# Designing a minibinder for an Actinomycetes MIP18 family-like domain-containing protein

The binder covers a largely helical surface of its target, a MIP18 family-like domain-containing protein from Actinomycetes, where acidic side chains surround a nonpolar patch. All structures and binding effects described here come from computation rather than experiment.

Target sequence: MTENNPTDNVQRQRPENQTPEREALAFDVLEYMHDVIDPELGINVVDLGLVYDVWVEDRDGEDVAVINMTLTSPACPLTDVIEDQTQAALVGNGIVDKMDLEWVWLPPWGHHMITEDGREQLRALGFAV

Starting binder: QRRLTRAERRARLARREDTLSRERFERVLKGQLSPAEFERQVARLDADPSAIDEVKRVVVRKV

In silico complex, binder last:
């Protein structure tokens, strides 16, 4: 049975055997993602635990950052703002040639995914984290 | 006025240790690693700065 070709909504998986150069660039991508800010909270998306994975692919001679990212709520307008900020942070700063931000649903986001720096910022805003 | 070529961008990023502050580097480690793993990787890097690419791999594989 050969119908294991799921829809485009399925979370893409990081390719195996990434080269050291791609892994170093993926680290850079993750670092620059700290410039991408959740517009409602004013806290970067990495510290909110919204970035599930990052890697870099070579597509037709270009470096493409692939980011698996989730939502804290199903609010549609935030995706455009976050995508625009991600474009500026990665492509605008010359880290990669293109970005491919994939919105993913699993695992469901939860408070345990927030970094300690994110928790400190949320506590300063009055949240019980 | 000129956009960087792919080769120029890669050359710039290959010198990344010279452009990324230690504070920003450790921010990434602290956010992705447990406290015990963070201390271990920082100690590893302090003892052998050439281990930086392996430290980056540990972090990236845990995201």

Binder helices 2 and 4 meet around target Phe27, while helix 1 reaches target Asp63 and the loop containing Ile95. Each design mutates the best binder so far, called the baseline.

## Helix 2 and the stretch before it

Problem: What does glycine in place of Gln32 do in helix 2?

Solution: It is expected to hurt. Glutamine rests against target Leu30, whereas glycine holds no lasting contact and may also loosen the helix. Gln32 stays.

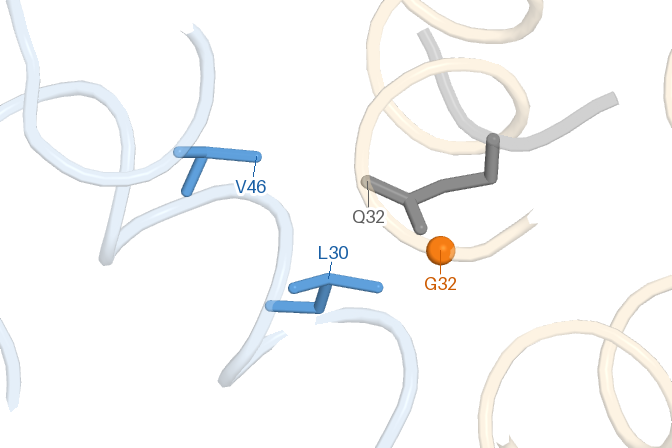
Glycine in place of Gln32 near target Leu30 and Val46, with the old residue gray, the new orange and the target's blue. Here and below, any dashes link polar atoms that lie close in one sampled model; the description keeps to bonds found in a majority of the models.

Problem: How does arginine in place of Leu20 fare in the loop before helix 2?

Solution: The modelled interaction gets stronger. Leucine only lies against target Glu31; arginine keeps that contact and forms salt bridges to target Asp28 and Glu31. Binder Arg24 also gains a bridge to target Asp35. Complementary charge probably explains the gain, and Arg20 joins the baseline.

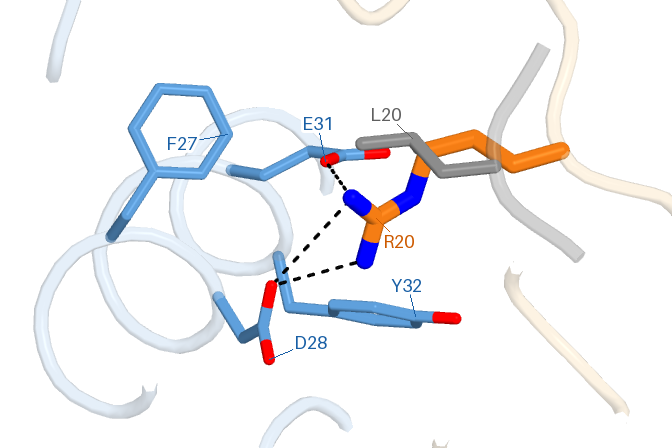
Arginine in place of Leu20, with target Asp28 and Glu31.

Problem: What follows from arginine in place of Glu17 in helix 1?

Solution: A predicted loss. Glutamate sits near the like-charged target Asp28, while arginine pairs with it and touches target Ala24. These attractive contacts do not explain the loss, although binder Arg24 gives up a hydrogen bond to the backbone of target Glu31. The baseline is unchanged.

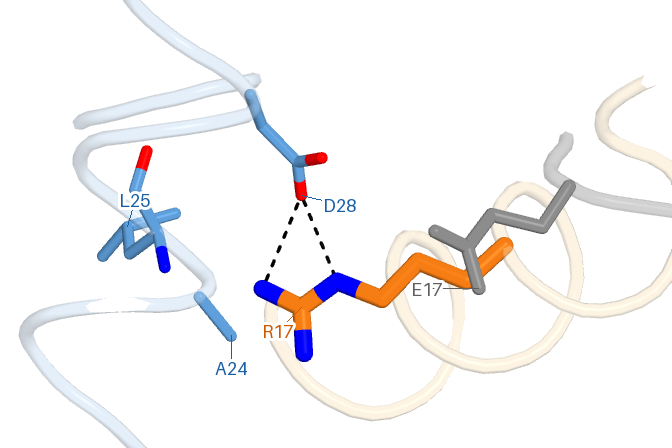
Arginine in place of Glu17, with target Ala24 and Asp28.

Problem: What about tyrosine in place of Arg20?

Solution: The modelled interaction gets weaker. The neutral ring loses the bridges to target Asp28 and Glu31 and finds no stable partner, suggesting that this position needs charge more than bulk. Arg20 stays.

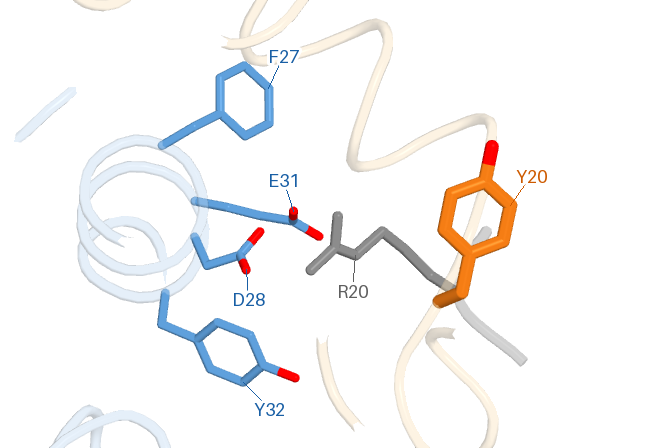
Tyrosine in place of Arg20, with target Asp28 and Glu31.

Problem: How does helix 2 respond to histidine in place of Val28?

Solution: This is expected to hurt badly. Valine nestles among target Phe27, Leu30, Glu31 and His34; with histidine, the binder cannot be placed reliably. A larger, more polar ring probably fits poorly, and Val28 stays.

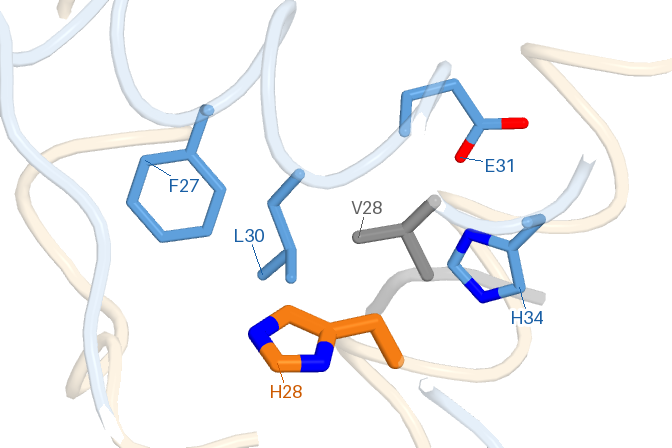
Histidine in place of Val28, overlaid near target Phe27, Leu30, Glu31 and His34.

## The acidic rim and the central patch

Problem: What happens in helix 1 with glutamate in place of Arg10 and glutamine in place of Arg12?

Solution: A large predicted loss. Arg10's bridges to target Glu21 and Asp63 disappear, and the binder shifts. Position 12 trades a glancing contact with target Asn93 and Gly94 for a hydrogen bond to target Tyr32. Charge reversal is a plausible cause, but the mutations' effects cannot be separated. Neither is kept.

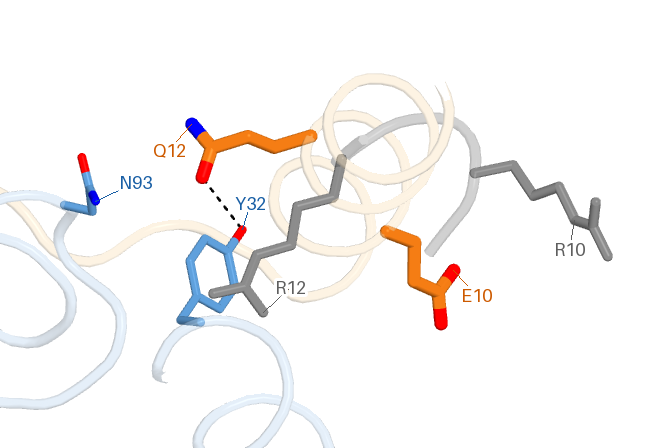
Glutamate in place of Arg10 and glutamine in place of Arg12, in an overlay with target Tyr32 and Asn93.

Problem: What does tryptophan in place of Phe25 do in helix 2?

Solution: The modelled interaction gets much weaker. Phenylalanine lies against target Phe27, but the tryptophan design docks differently, with its new ring on target Glu120, Gln121 and Ala124. The original site may lack room for it. Phe25 stays.

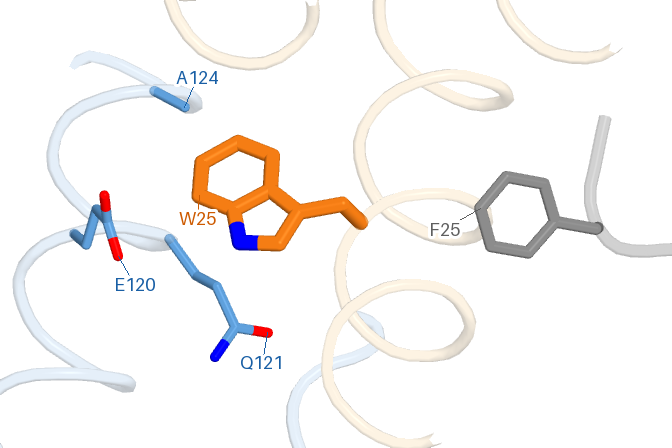
Tryptophan in place of Phe25, in an overlay with target Glu120, Gln121 and Ala124.

## Helix 4

Problem: How does glutamine in place of Lys56 fare?

Solution: It is expected to hurt greatly. Lysine stretches across target Ala24 and Phe27 and pairs with target Asp28. Glutamine leaves no dependable binding arrangement, perhaps because it is shorter and uncharged, and is discarded.

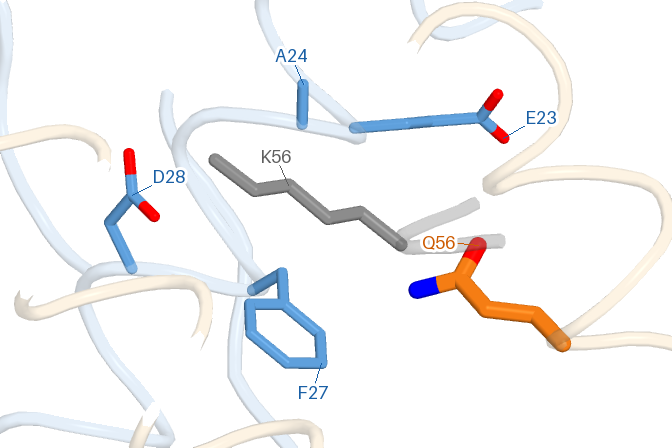
Glutamine in place of Lys56, overlaid near target Ala24, Phe27 and Asp28.

Problem: What follows from glutamate in place of Arg61?

Solution: A large predicted loss. Arginine only grazes target Arg14 and Glu23, yet glutamate makes the binder's placement uncertain. Lost contacts explain little; repulsion from the acidic surface may matter more. Arg61 stays.

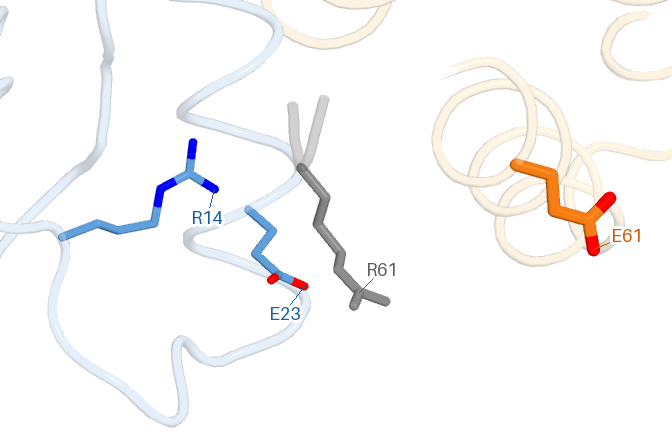
Glutamate in place of Arg61, overlaid near target Arg14 and Glu23.

Problem: What about leucine in place of Val60?

Solution: It is expected to help. Both residues touch target Ala26 and hydrogen-bond through their backbone to target Arg14, but leucine exchanges contact with target Phe27 for Glu23. Binder Leu13 also settles against target Ala24 and Leu25. The longer side chain may seat the binder better, despite lost bridges to target Asp63. Leu60 joins the baseline.

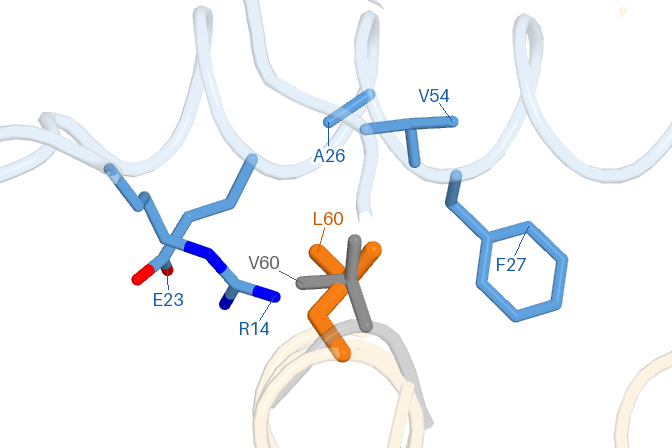
Leucine in place of Val60, with target Arg14, Glu23, Ala26 and Phe27.

## Helix 1 and its neighbours

Problem: What does leucine in place of Arg12 do?

Solution: The modelled interaction gets far weaker. Arginine leans on target Gly94, whereas leucine finds no lasting partner. Binder Arg6 and Arg10 also end up near target Arg22, where like charges may repel. Arg12 stays.

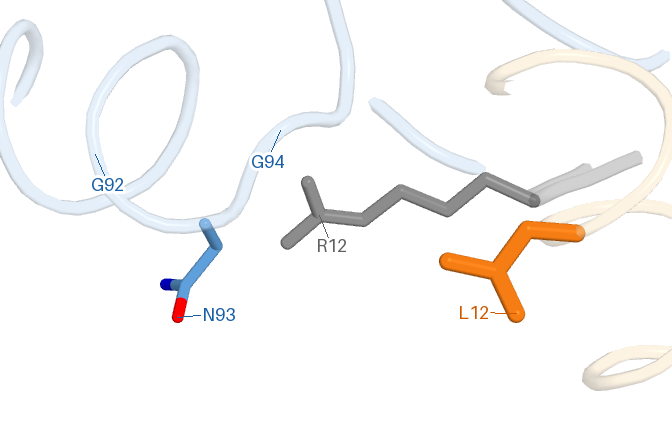
Leucine in place of Arg12, with target Asn93 and Gly94.

Problem: What happens with arginine in place of both Glu17 and Lys56?

Solution: A predicted gain. Arg17 again replaces a like-charge encounter with a bridge to target Asp28 and touches target Ala24. In helix 4, Arg56 covers target Ala24 and Phe27 as lysine does. Arg17 alone is a predicted loss on an earlier baseline, and Arg56 is untested alone, so neither earns individual credit. Both join the baseline.

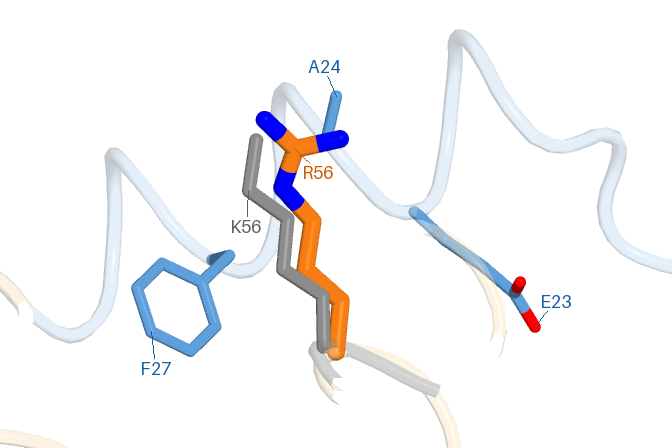
Arginine in place of Lys56, with target Glu23, Ala24 and Phe27.

Problem: How does tyrosine in place of Arg16 fare?

Solution: It is expected to hurt considerably. Arginine hydrogen-bonds to the backbone of target Asn93; with tyrosine, no convincing complex emerges. The rigid ring may be unable to reproduce that bond. Arg16 stays.

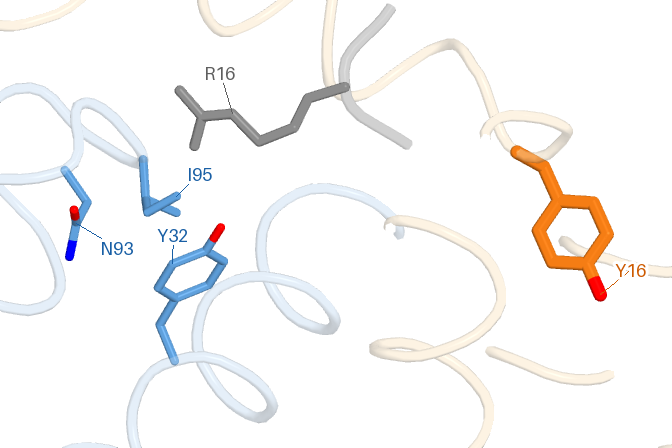
Tyrosine in place of Arg16, overlaid near target Tyr32, Asn93 and Ile95.

Problem: What follows from tyrosine in place of both Arg10 and Gly31?

Solution: A large predicted loss. Arg10 bridges to target Glu21 and Asp63, and Gly31 in helix 2 just brushes target Thr115. The mutated binder has no reliable placement. Lost charge, added bulk or both could be responsible, and neither mutation is kept.

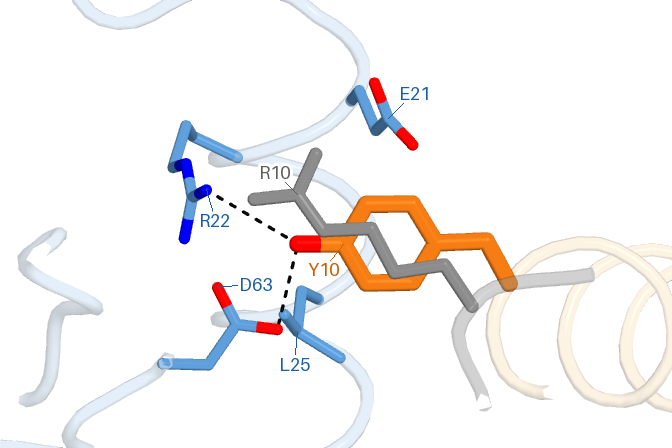
Tyrosine in place of Arg10, with target Glu21 and Asp63.

## The flanks of helices 2 and 4

Problem: What does asparagine in place of Arg27 do in helix 2?

Solution: The modelled interaction is essentially unchanged. The shorter side chain loses contact with target His34, suggesting that this contact contributes little. The baseline keeps Arg27.

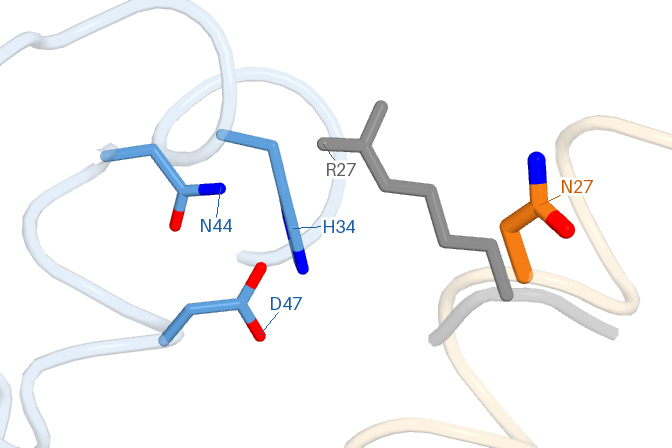
Asparagine in place of Arg27, with target His34, Asn44 and Asp47.

Problem: How does helix 4 respond to lysine in place of Asp53 and methionine in place of Arg57?

Solution: The pair is expected to hurt severely. In the baseline, Asp53 touches target Pro20 and Arg57 bridges to target Glu23; after mutation, the docking is uncertain. Methionine cannot form that bridge, but either change could drive the loss. Both are discarded.

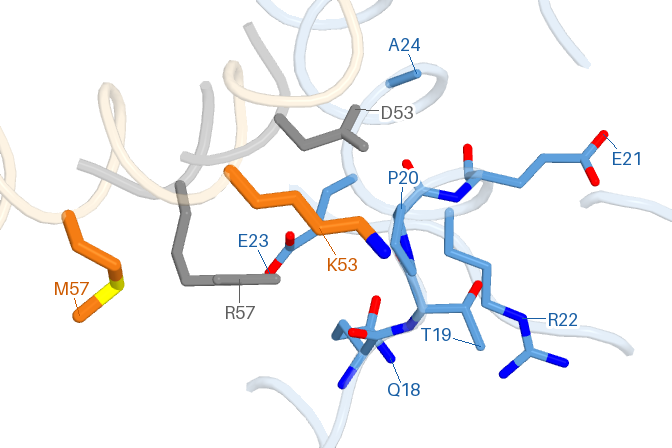
Lysine in place of Asp53 and methionine in place of Arg57, overlaid near target Pro20 and Glu23.

Problem: What about valine in place of Arg56?

Solution: The modelled interaction gets much weaker. Arginine spans target Ala24 and Phe27, while valine, like glutamine earlier, yields no trustworthy complex. Length, positive charge or both appear important, and Arg56 stays.

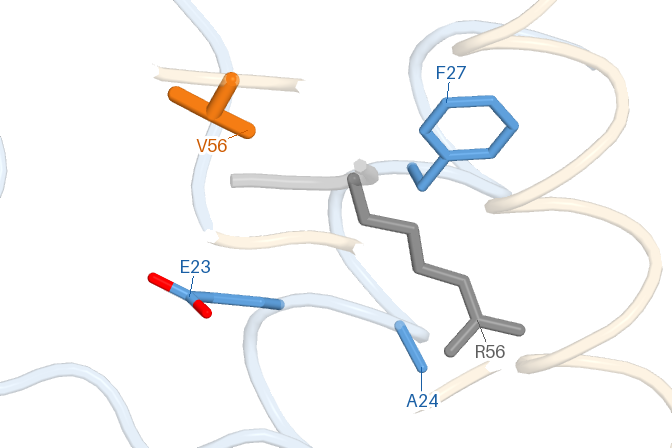
Valine in place of Arg56, overlaid near target Ala24 and Phe27.

Problem: What happens with proline in place of Asp53?

Solution: A large predicted loss. Aspartate rests on target Pro20, and the proline design finds no clear seat. Proline lacks a backbone amide hydrogen and may distort helix 4, though losing aspartate itself could also matter. Asp53 stays.

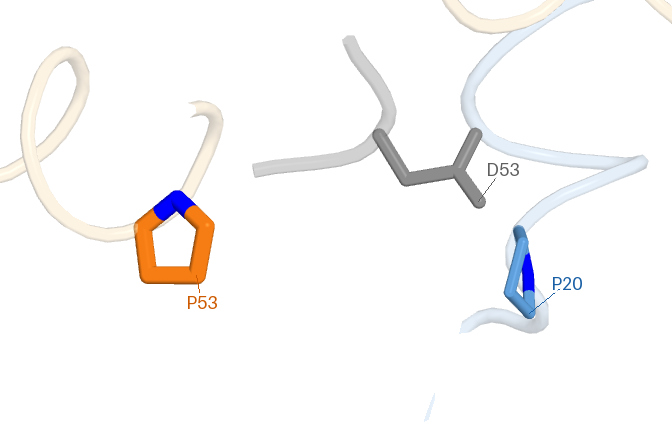
Proline in place of Asp53, overlaid near target Pro20.

## The whole interface

The best design carries arginine in place of Glu17, Leu20 and Lys56, and leucine in place of Val60. It shows a large predicted gain over the start, with a confidently modelled interface.

Final binder: QRRLTRAERRARLARRRDTRSRERFERVLKGQLSPAEFERQVARLDADPSAIDEVRRVVLRKV

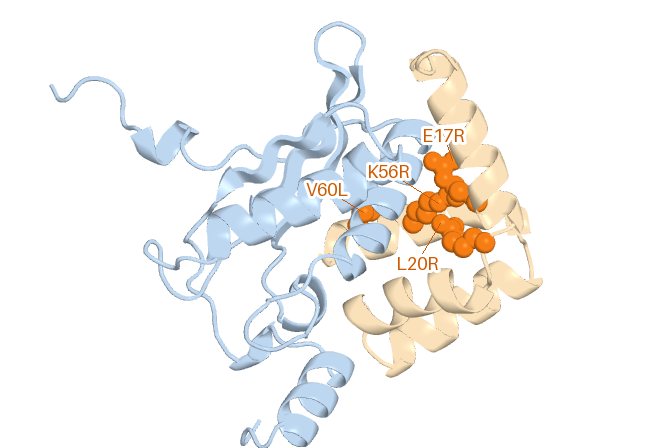
The final complex, with the target pale blue, the binder pale orange and side chains that differ from the start as orange spheres.

The predictions favor a closely fitted nonpolar centre. Binder Phe25, Val28, Leu29 and Val59 surround target Phe27, with leucine at position 60 beside them and a long, positive side chain at 56.

Around that centre, they favor arginines that reach target acids: binder positions 6, 9 and 10 near Asp63, position 20 at Asp28 and Glu31, 24 at Glu31, and 57 at Glu23. Arg17 is supported only alongside Arg56 and Leu60, so a new salt bridge alone does not guarantee a predicted gain. Binder Arg12, Arg16 and Gln32 also appear worth keeping.

The changes to avoid, according to the predictions, are bulkier rings at binder positions 25 and 28, tyrosine at 16 or 20, leucine at 12, shorter neutral side chains at 56, glutamate at 61, glycine at 32 and proline at 53.